# Substitutions in a nanobody against ribonuclease P protein

The target is the ribonuclease P protein component from an unclassified Acidobacteriota bacterium.

Target sequence: MDKLLRRSDFKRVYAGGAKVVGRYLVIFALAGDGEMRRLGITATRKIGGAVVRNRARRRIRELARSREALLEGWGGEIVVNVRRACAEVAWNALAEDFERCVKRARTAPRPPVS

Starting nanobody, numbered sequentially along the chain: QVQLQESGGGLVQAGGSLRLSCAASGRTDGLYNMAWFRQTPGKEREFVAAIFWKDNQTLYADSVKGRLTISRGNAKNTVSLQMNVLKPDDTAVYYCAAGIYEDDVYDRYWGQGTQVTVSS

Here is the predicted structure of the unmutated complex.
């Protein structure tokens, strides 16, 4: 899954994307016309220092990679806002929450252009 | 919290025009964008248009591009949706949304919706 690199991509996903609230994360998902999938991850300084934030980001990237089959047949852009517990909660609990949120997010309506 | 007041909905003939307005009040610090969504019975809300507060950049759904125009209103924290060349397919409840972005957290708040009905 490719990275979301541009601020304008985050803006688009936030403004138009479906919001799905999990226990350890929030997902915004914006379906696209193509088959490409891109992932952005945000970790506020309020959840902890750099070590905590980097751990949370790393765990979400691993889930996005290992659970990419859940997005088969879906293309678009995903922004994941991590909560503090994302860095430290048991792996199985995080994975279940991620899977539930992703399955819900892929049923979102067709995205905007531009 | 953020409170949204929509206005301007109603009945219009195909090919006609309407202008929707929305005002945001309450805790509007961090206002990032305002947007319009719409919903027909039995379907999920779909994005229509957004405007970003910092730079006035706009964003439109394919289905409305060229016919609908989002702009900031004259009053503080207001947005308008100018709707031209309306089609029966545009019949829906239109919801105003406000996005608040603070401390890397994005939250979205909704109005109660205003009905737009386009007769053939």

All structures and binding changes here are computational predictions, not laboratory measurements.

## Asparagine in place of Leu59

The binder's Leu59, in CDR2, rests against the target's Arg12 and Pro112. If asparagine is introduced here, binding is predicted to weaken sharply. The mutant finds no reliable pose, perhaps because a polar amide poorly replaces leucine's nonpolar packing. The starting design remains the current lead.

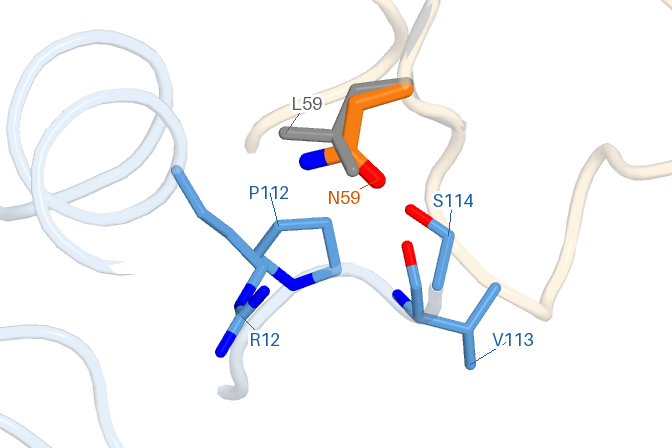
Asparagine (orange) in place of Leu59 (gray), with the target's Arg12 and Pro112 (blue). The close-ups each come from a single predicted structure, whose polar contacts are dashed; the text follows the consensus of the predictions, so the two can differ.

## Asparagine in place of Gly30, aspartate in place of Gln57

Gly30 in CDR1 makes no lasting target contact, while Gln57 in CDR2 hydrogen-bonds to the target's Lys11. If the binder takes on both substitutions, its engagement will likely be enhanced.

Asp57 forms a salt bridge with that lysine, and Asn30 stays uninvolved. Charge pairing is a plausible reason, although neither substitution is tested alone. This mutant becomes the current lead.

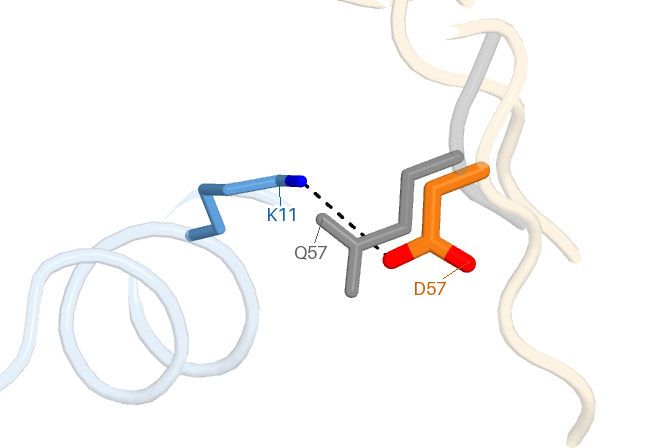
Aspartate in place of Gln57, with the target's Lys11.

## Phenylalanine in place of Asn33, leucine in place of Tyr101

Asn33 in CDR1 grazes the target's Ala15, and Tyr101 in CDR3 leans on the target's Tyr14. For this double mutant, predicted affinity declines steeply.

Phe33 presses on the target's Tyr14 and Ala15, while Leu101 only brushes its Asn81. The binder shifts and loses a backbone hydrogen bond to the target's Thr44, possibly displaced by the new ring. Neither substitution is kept.

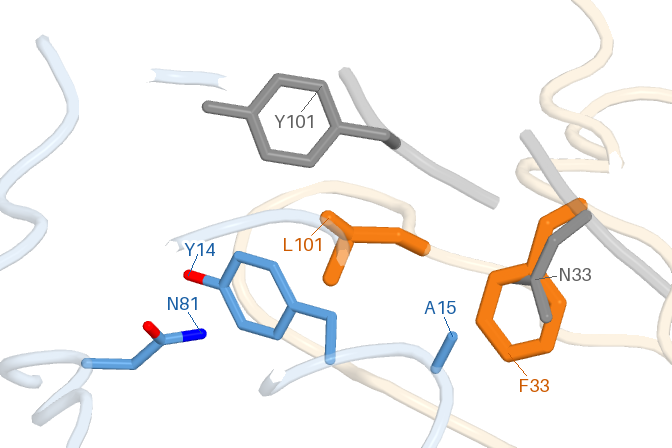
Phenylalanine in place of Asn33 and leucine in place of Tyr101, with the target's Tyr14, Ala15 and Asn81.

## Asparagine in place of Leu59, tryptophan in place of Tyr106

Leu59 contacts the target's Arg12. Tyr106 in CDR3 lies against the target's Tyr14 and Phe28 and hydrogen-bonds to the Tyr14 backbone. If both substitutions are introduced, binding is expected to weaken greatly.

No dependable pose emerges, and the pair is dropped. Asn59 was already damaging alone, so we learn little about tryptophan.

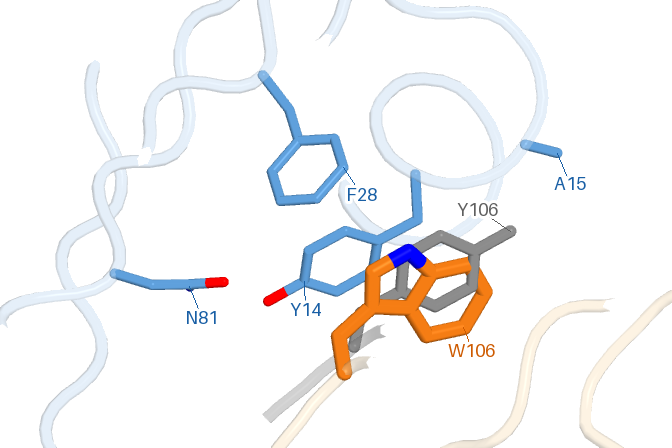
Tryptophan in place of Tyr106, with the target's Tyr14 and Phe28.

## Tyrosine in place of Asp55, aspartate in place of Tyr106

Asp55 in CDR2 forms a salt bridge with the target's Lys11, and Tyr106 sits on the target's aromatic pair, Tyr14 and Phe28. If the binder takes on these substitutions, engagement will likely be severely impaired.

Its placement becomes uncertain. Either removing a charge pair or putting a carboxylate against aromatic rings could be responsible. The current lead stands.

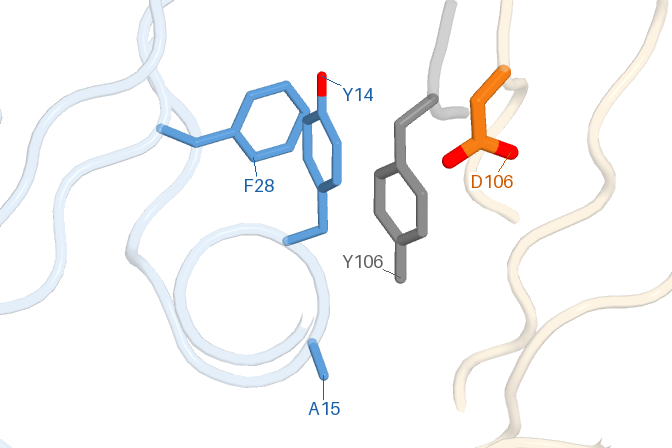
Aspartate in place of Tyr106, with the target's Tyr14 and Phe28.

## Asparagine in place of Arg108

Arg108 in CDR3 hydrogen-bonds to the backbone of the target's Tyr14 and Gly17, at the end of a helix. For the asparagine mutant, computed affinity falls sharply.

No convincing complex forms. Helix ends expose carbonyl oxygens that suit a long, positive donor, and asparagine probably cannot reach them. Arg108 stays.

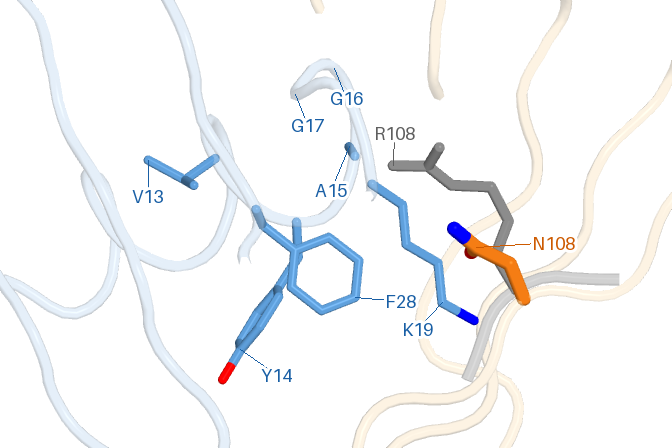
Asparagine in place of Arg108, with the target's Tyr14 and Gly17.

## Histidine in place of Phe52, threonine in place of Tyr106

Phe52 in CDR2 covers the target's Lys11 and Ala15, while Tyr106 meets its Tyr14 and Phe28. If both are replaced, binding is predicted to weaken markedly.

His52 holds no contact, and Thr106 pairs backbone to backbone with the target's Lys19. The binder moves, losing its Asp57 salt bridge and further packing on the target's Tyr14. The original rings may help hold it in register, and both are retained.

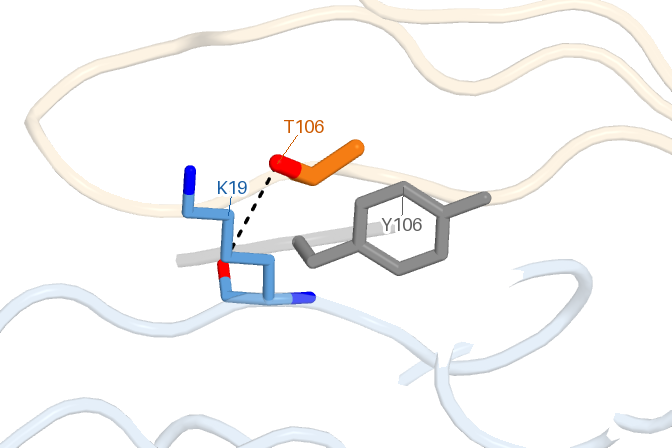
Threonine in place of Tyr106, with the target's Lys19.

## Asparagine in place of Asp107

Asp107 in CDR3 paired with the target's Lys19 in the starting design but has no stable contact in the current lead. If the binder takes on asparagine here, engagement will likely be badly impaired.

The mutant has no trustworthy pose, which the contacts do not explain, and is set aside.

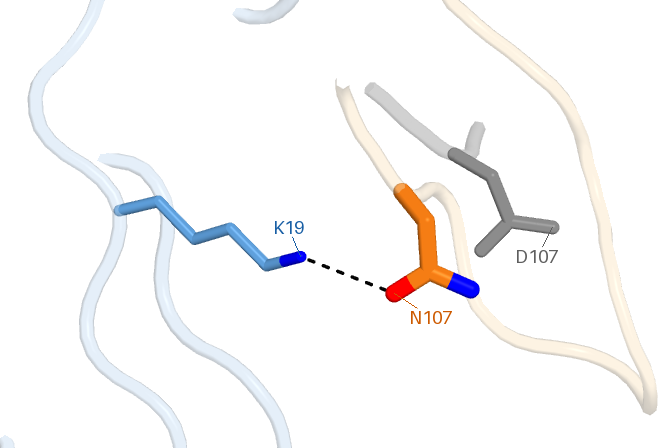
Asparagine in place of Asp107, with the target's Lys19.

## Leucine in place of Gly99

Gly99 in CDR3 has no side chain and no steady partner on the target. For the leucine mutant, predicted affinity improves.

Leu99 packs against the target's Tyr14 and Phe28, apparently filling vacant space with a suitably nonpolar group. The binder's Tyr101 moves from the target's Tyr14 to Thr44, and its Asp104 gains contact with the target's Arg83. This becomes the current lead.

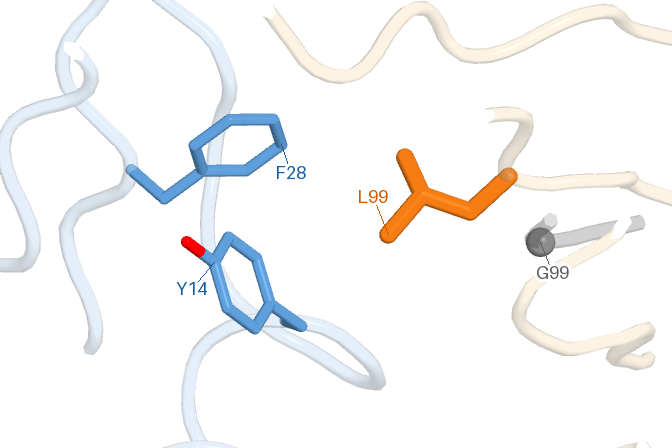
Leucine in place of Gly99, with the target's Tyr14 and Phe28.

## Phenylalanine in place of Asn33

Asn33 now lightly touches the target's Tyr14 and Ala15. If phenylalanine alone is introduced, binding is expected to weaken substantially.

The ring packs on both, but the binder's Val105 loses the target's Asn81. Added bulk may disturb the neighboring fit, so more contact at one position need not help. Asn33 stays.

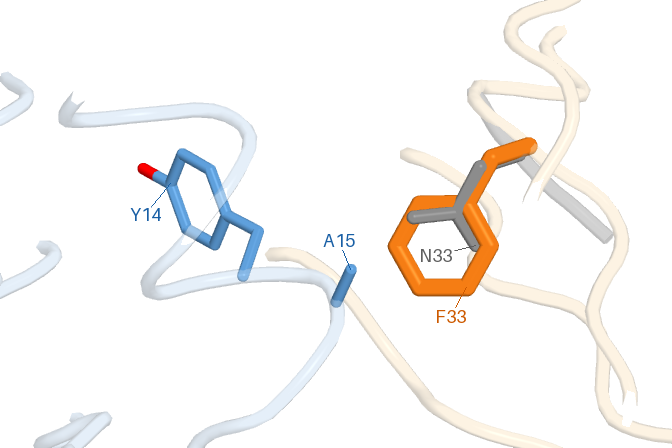
Phenylalanine in place of Asn33, with the target's Tyr14 and Ala15.

## Glycine in place of Leu99, serine in place of Arg108

Leu99 sits on the target's Tyr14 and Phe28, and Arg108 holds the target's backbone at Tyr14 and Gly17. If the binder takes on both smaller residues, engagement will likely be heavily impaired.

No clear pose survives. Earlier leads docked with Gly99, which casts suspicion on losing the arginine, though both may contribute. Neither substitution is kept.

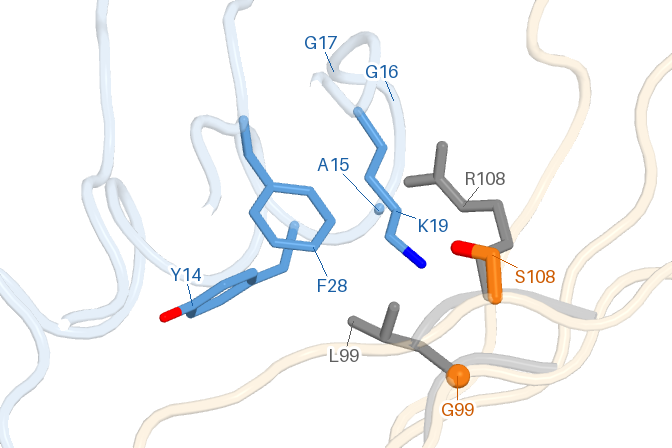
Glycine in place of Leu99 and serine in place of Arg108, with the target's Tyr14, Gly17 and Phe28.

## Glutamate in place of Asp55, isoleucine in place of Leu99

Asp55 now forms salt bridges with the target's Arg7 and Lys11, while Leu99 contacts the aromatic pair. For this mutant, modelled affinity drops steeply.

The binder has no settled position and is discarded. Charge and hydrophobicity are conserved, so geometry is the likely issue: glutamate is longer, and isoleucine branches nearer the backbone.

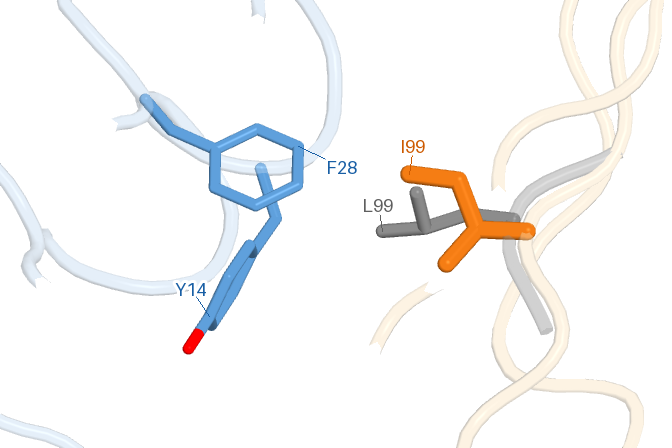
Isoleucine in place of Leu99, with the target's Tyr14 and Phe28.

## Glutamine in place of Tyr32, serine in place of Tyr101

Tyr32 in CDR1 rests on the target's Tyr14. Tyr101 packs against the target's Thr44 and Lys46 and hydrogen-bonds to the threonine. If both substitutions are introduced, binding is predicted to weaken greatly.

Neither new residue keeps a contact, suggesting that these smaller polar groups offer too little packing surface. The current lead is unchanged.

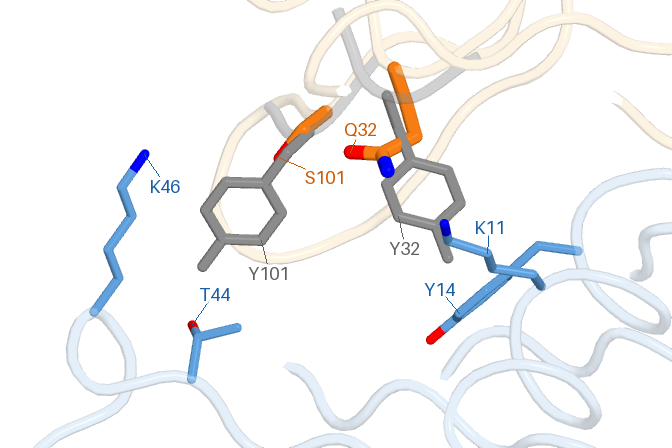
Glutamine in place of Tyr32 and serine in place of Tyr101, with the target's Tyr14, Thr44 and Lys46.

## Tyrosine in place of Phe52, phenylalanine in place of Tyr106

Phe52 touches the target's Lys11. Tyr106 contacts the aromatic pair and makes a backbone hydrogen bond with the target's Asn81. If the binder takes on both substitutions, engagement will likely be strongly impaired.

Yet those contacts persist, with added hydrogen bonds from Tyr52 to the target's Lys11 and from Phe106 to its Lys19. The contacts leave this loss unexplained, and the pair is dropped.

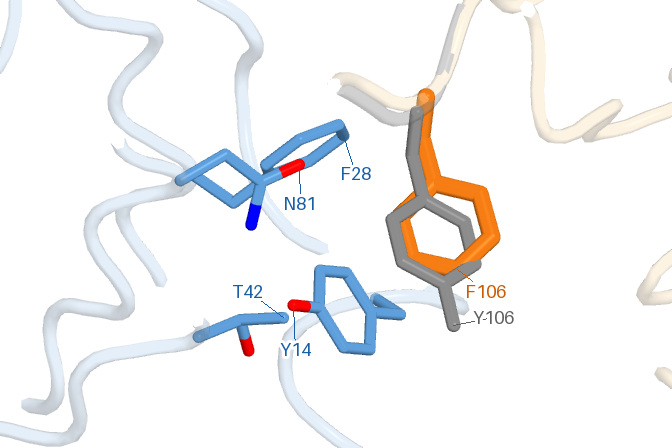
Phenylalanine in place of Tyr106, with the target's Tyr14, Phe28 and Asn81.

## Leucine in place of Tyr101, asparagine in place of Asp107

Tyr101 engages the target's Thr44 and Lys46, and Asp107 again forms a salt bridge with its Lys19. For this double mutant, predicted affinity improves, making it the current lead.

Leu101 still packs on the target's Thr44, the binder's Asp103 regains a backbone hydrogen bond there, and Asn107 only skims the target's Lys19. The smaller leucine may let the loop settle closer, but credit cannot be divided. Both substitutions appeared in poorer mutants before Leu99 arrived, so context seems to matter.

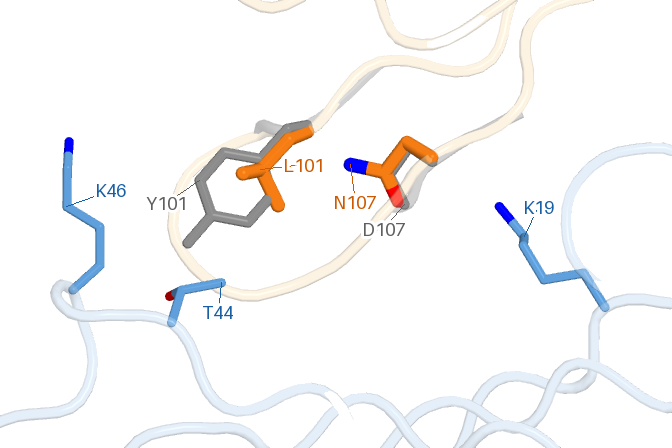
Leucine in place of Tyr101 and asparagine in place of Asp107, with the target's Lys19, Thr44 and Lys46.

## Arginine in place of Leu99

Leu99 still lies against the target's Tyr14 and Phe28. If arginine is introduced, binding is expected to weaken sharply.

No reliable pose is found. A long, positive side chain probably fits poorly in this nonpolar spot on a basic protein. Leu99 stays.

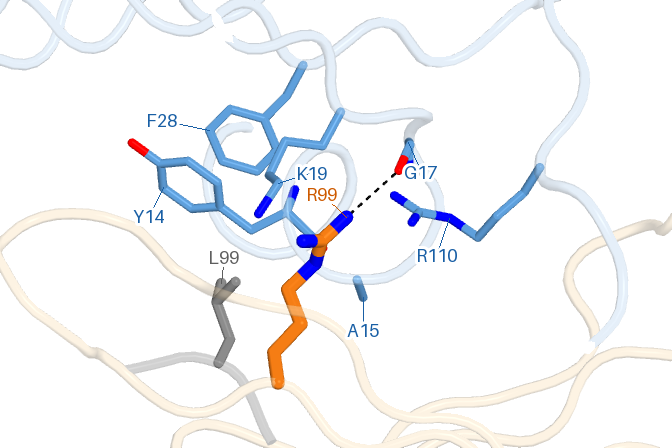
Arginine in place of Leu99, with the target's Tyr14 and Phe28.

## Tryptophan in place of Phe52, valine in place of Leu99

Phe52 contacts the target's Lys11, and Leu99 its aromatic pair. If the binder takes on these substitutions, engagement will likely be severely impaired.

The complex becomes uncertain. Tryptophan may crowd the target's helix, or valine may fit the rings poorly. Neither is carried forward.

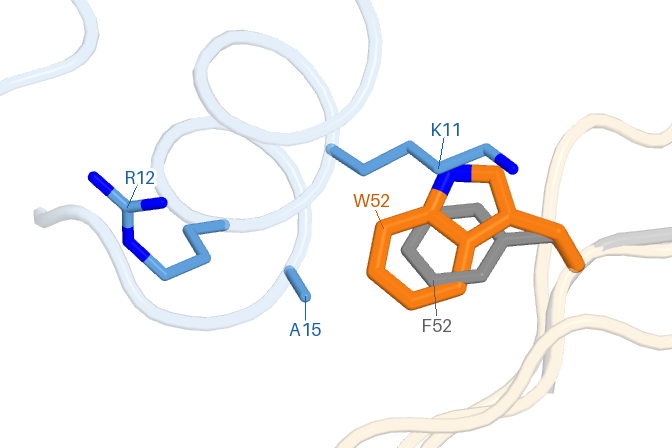
Tryptophan in place of Phe52, with the target's Lys11, Arg12 and Ala15.

## Leucine in place of Asn33, threonine in place of Arg108

Asn33 grazes the target's Tyr14 and Ala15, while Arg108 bonds to its backbone at Tyr14 and Gly17. For this mutant, computed affinity declines greatly.

Leu33 packs on the target's Tyr14 and Ala15, and Thr108 hydrogen-bonds to its Lys19 instead of the helix end. Bulk at 33 and shortening at 108 have each hurt alone, so both may contribute. The current lead stands.

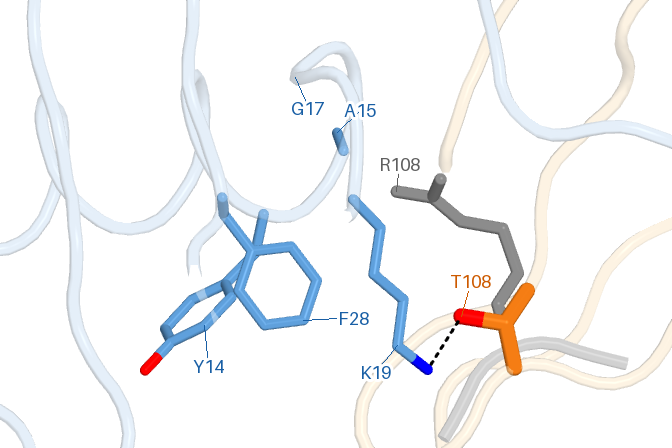
Threonine in place of Arg108, with the target's Tyr14, Gly17 and Lys19.

## What this target wants from a binder

The best design carries Asn30, Asp57, Leu99, Leu101 and Asn107. It has a confidently modelled interface and is predicted to bind far better than the starting nanobody.

Final sequence: QVQLQESGGGLVQAGGSLRLSCAASGRTDNLYNMAWFRQTPGKEREFVAAIFWKDNDTLYADSVKGRLTISRGNAKNTVSLQMNVLKPDDTAVYYCAALILEDDVYNRYWGQGTQVTVSS

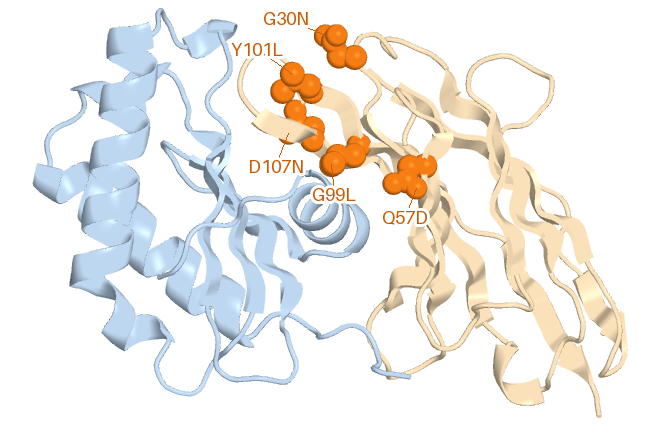
The final complex, with the target pale blue, the binder pale orange and the substituted side chains as orange spheres.

The predictions favor nonpolar cover for the target's Tyr14 and Phe28, supplied by the binder's Leu99 and Tyr106, with its Tyr32 alongside. They favor Arg108 for the backbone at the helix end, Asp55 and Asp57 with Phe52 around the target's Lys11, and Leu59 against its Arg12. The binder's Leu101 and Asp103 meet the target's Thr44. Of these choices, only those at 59, 99 and 108 rest on single substitutions.

The predictions disfavor bulk at binder position 33, asparagine at 59, arginine at 99 and shorter residues at 108. Even conservative swaps at 52, 55, 99 and 106 fare poorly in the pairs tried, while the effect of asparagine at 107 depends on the rest of the binder.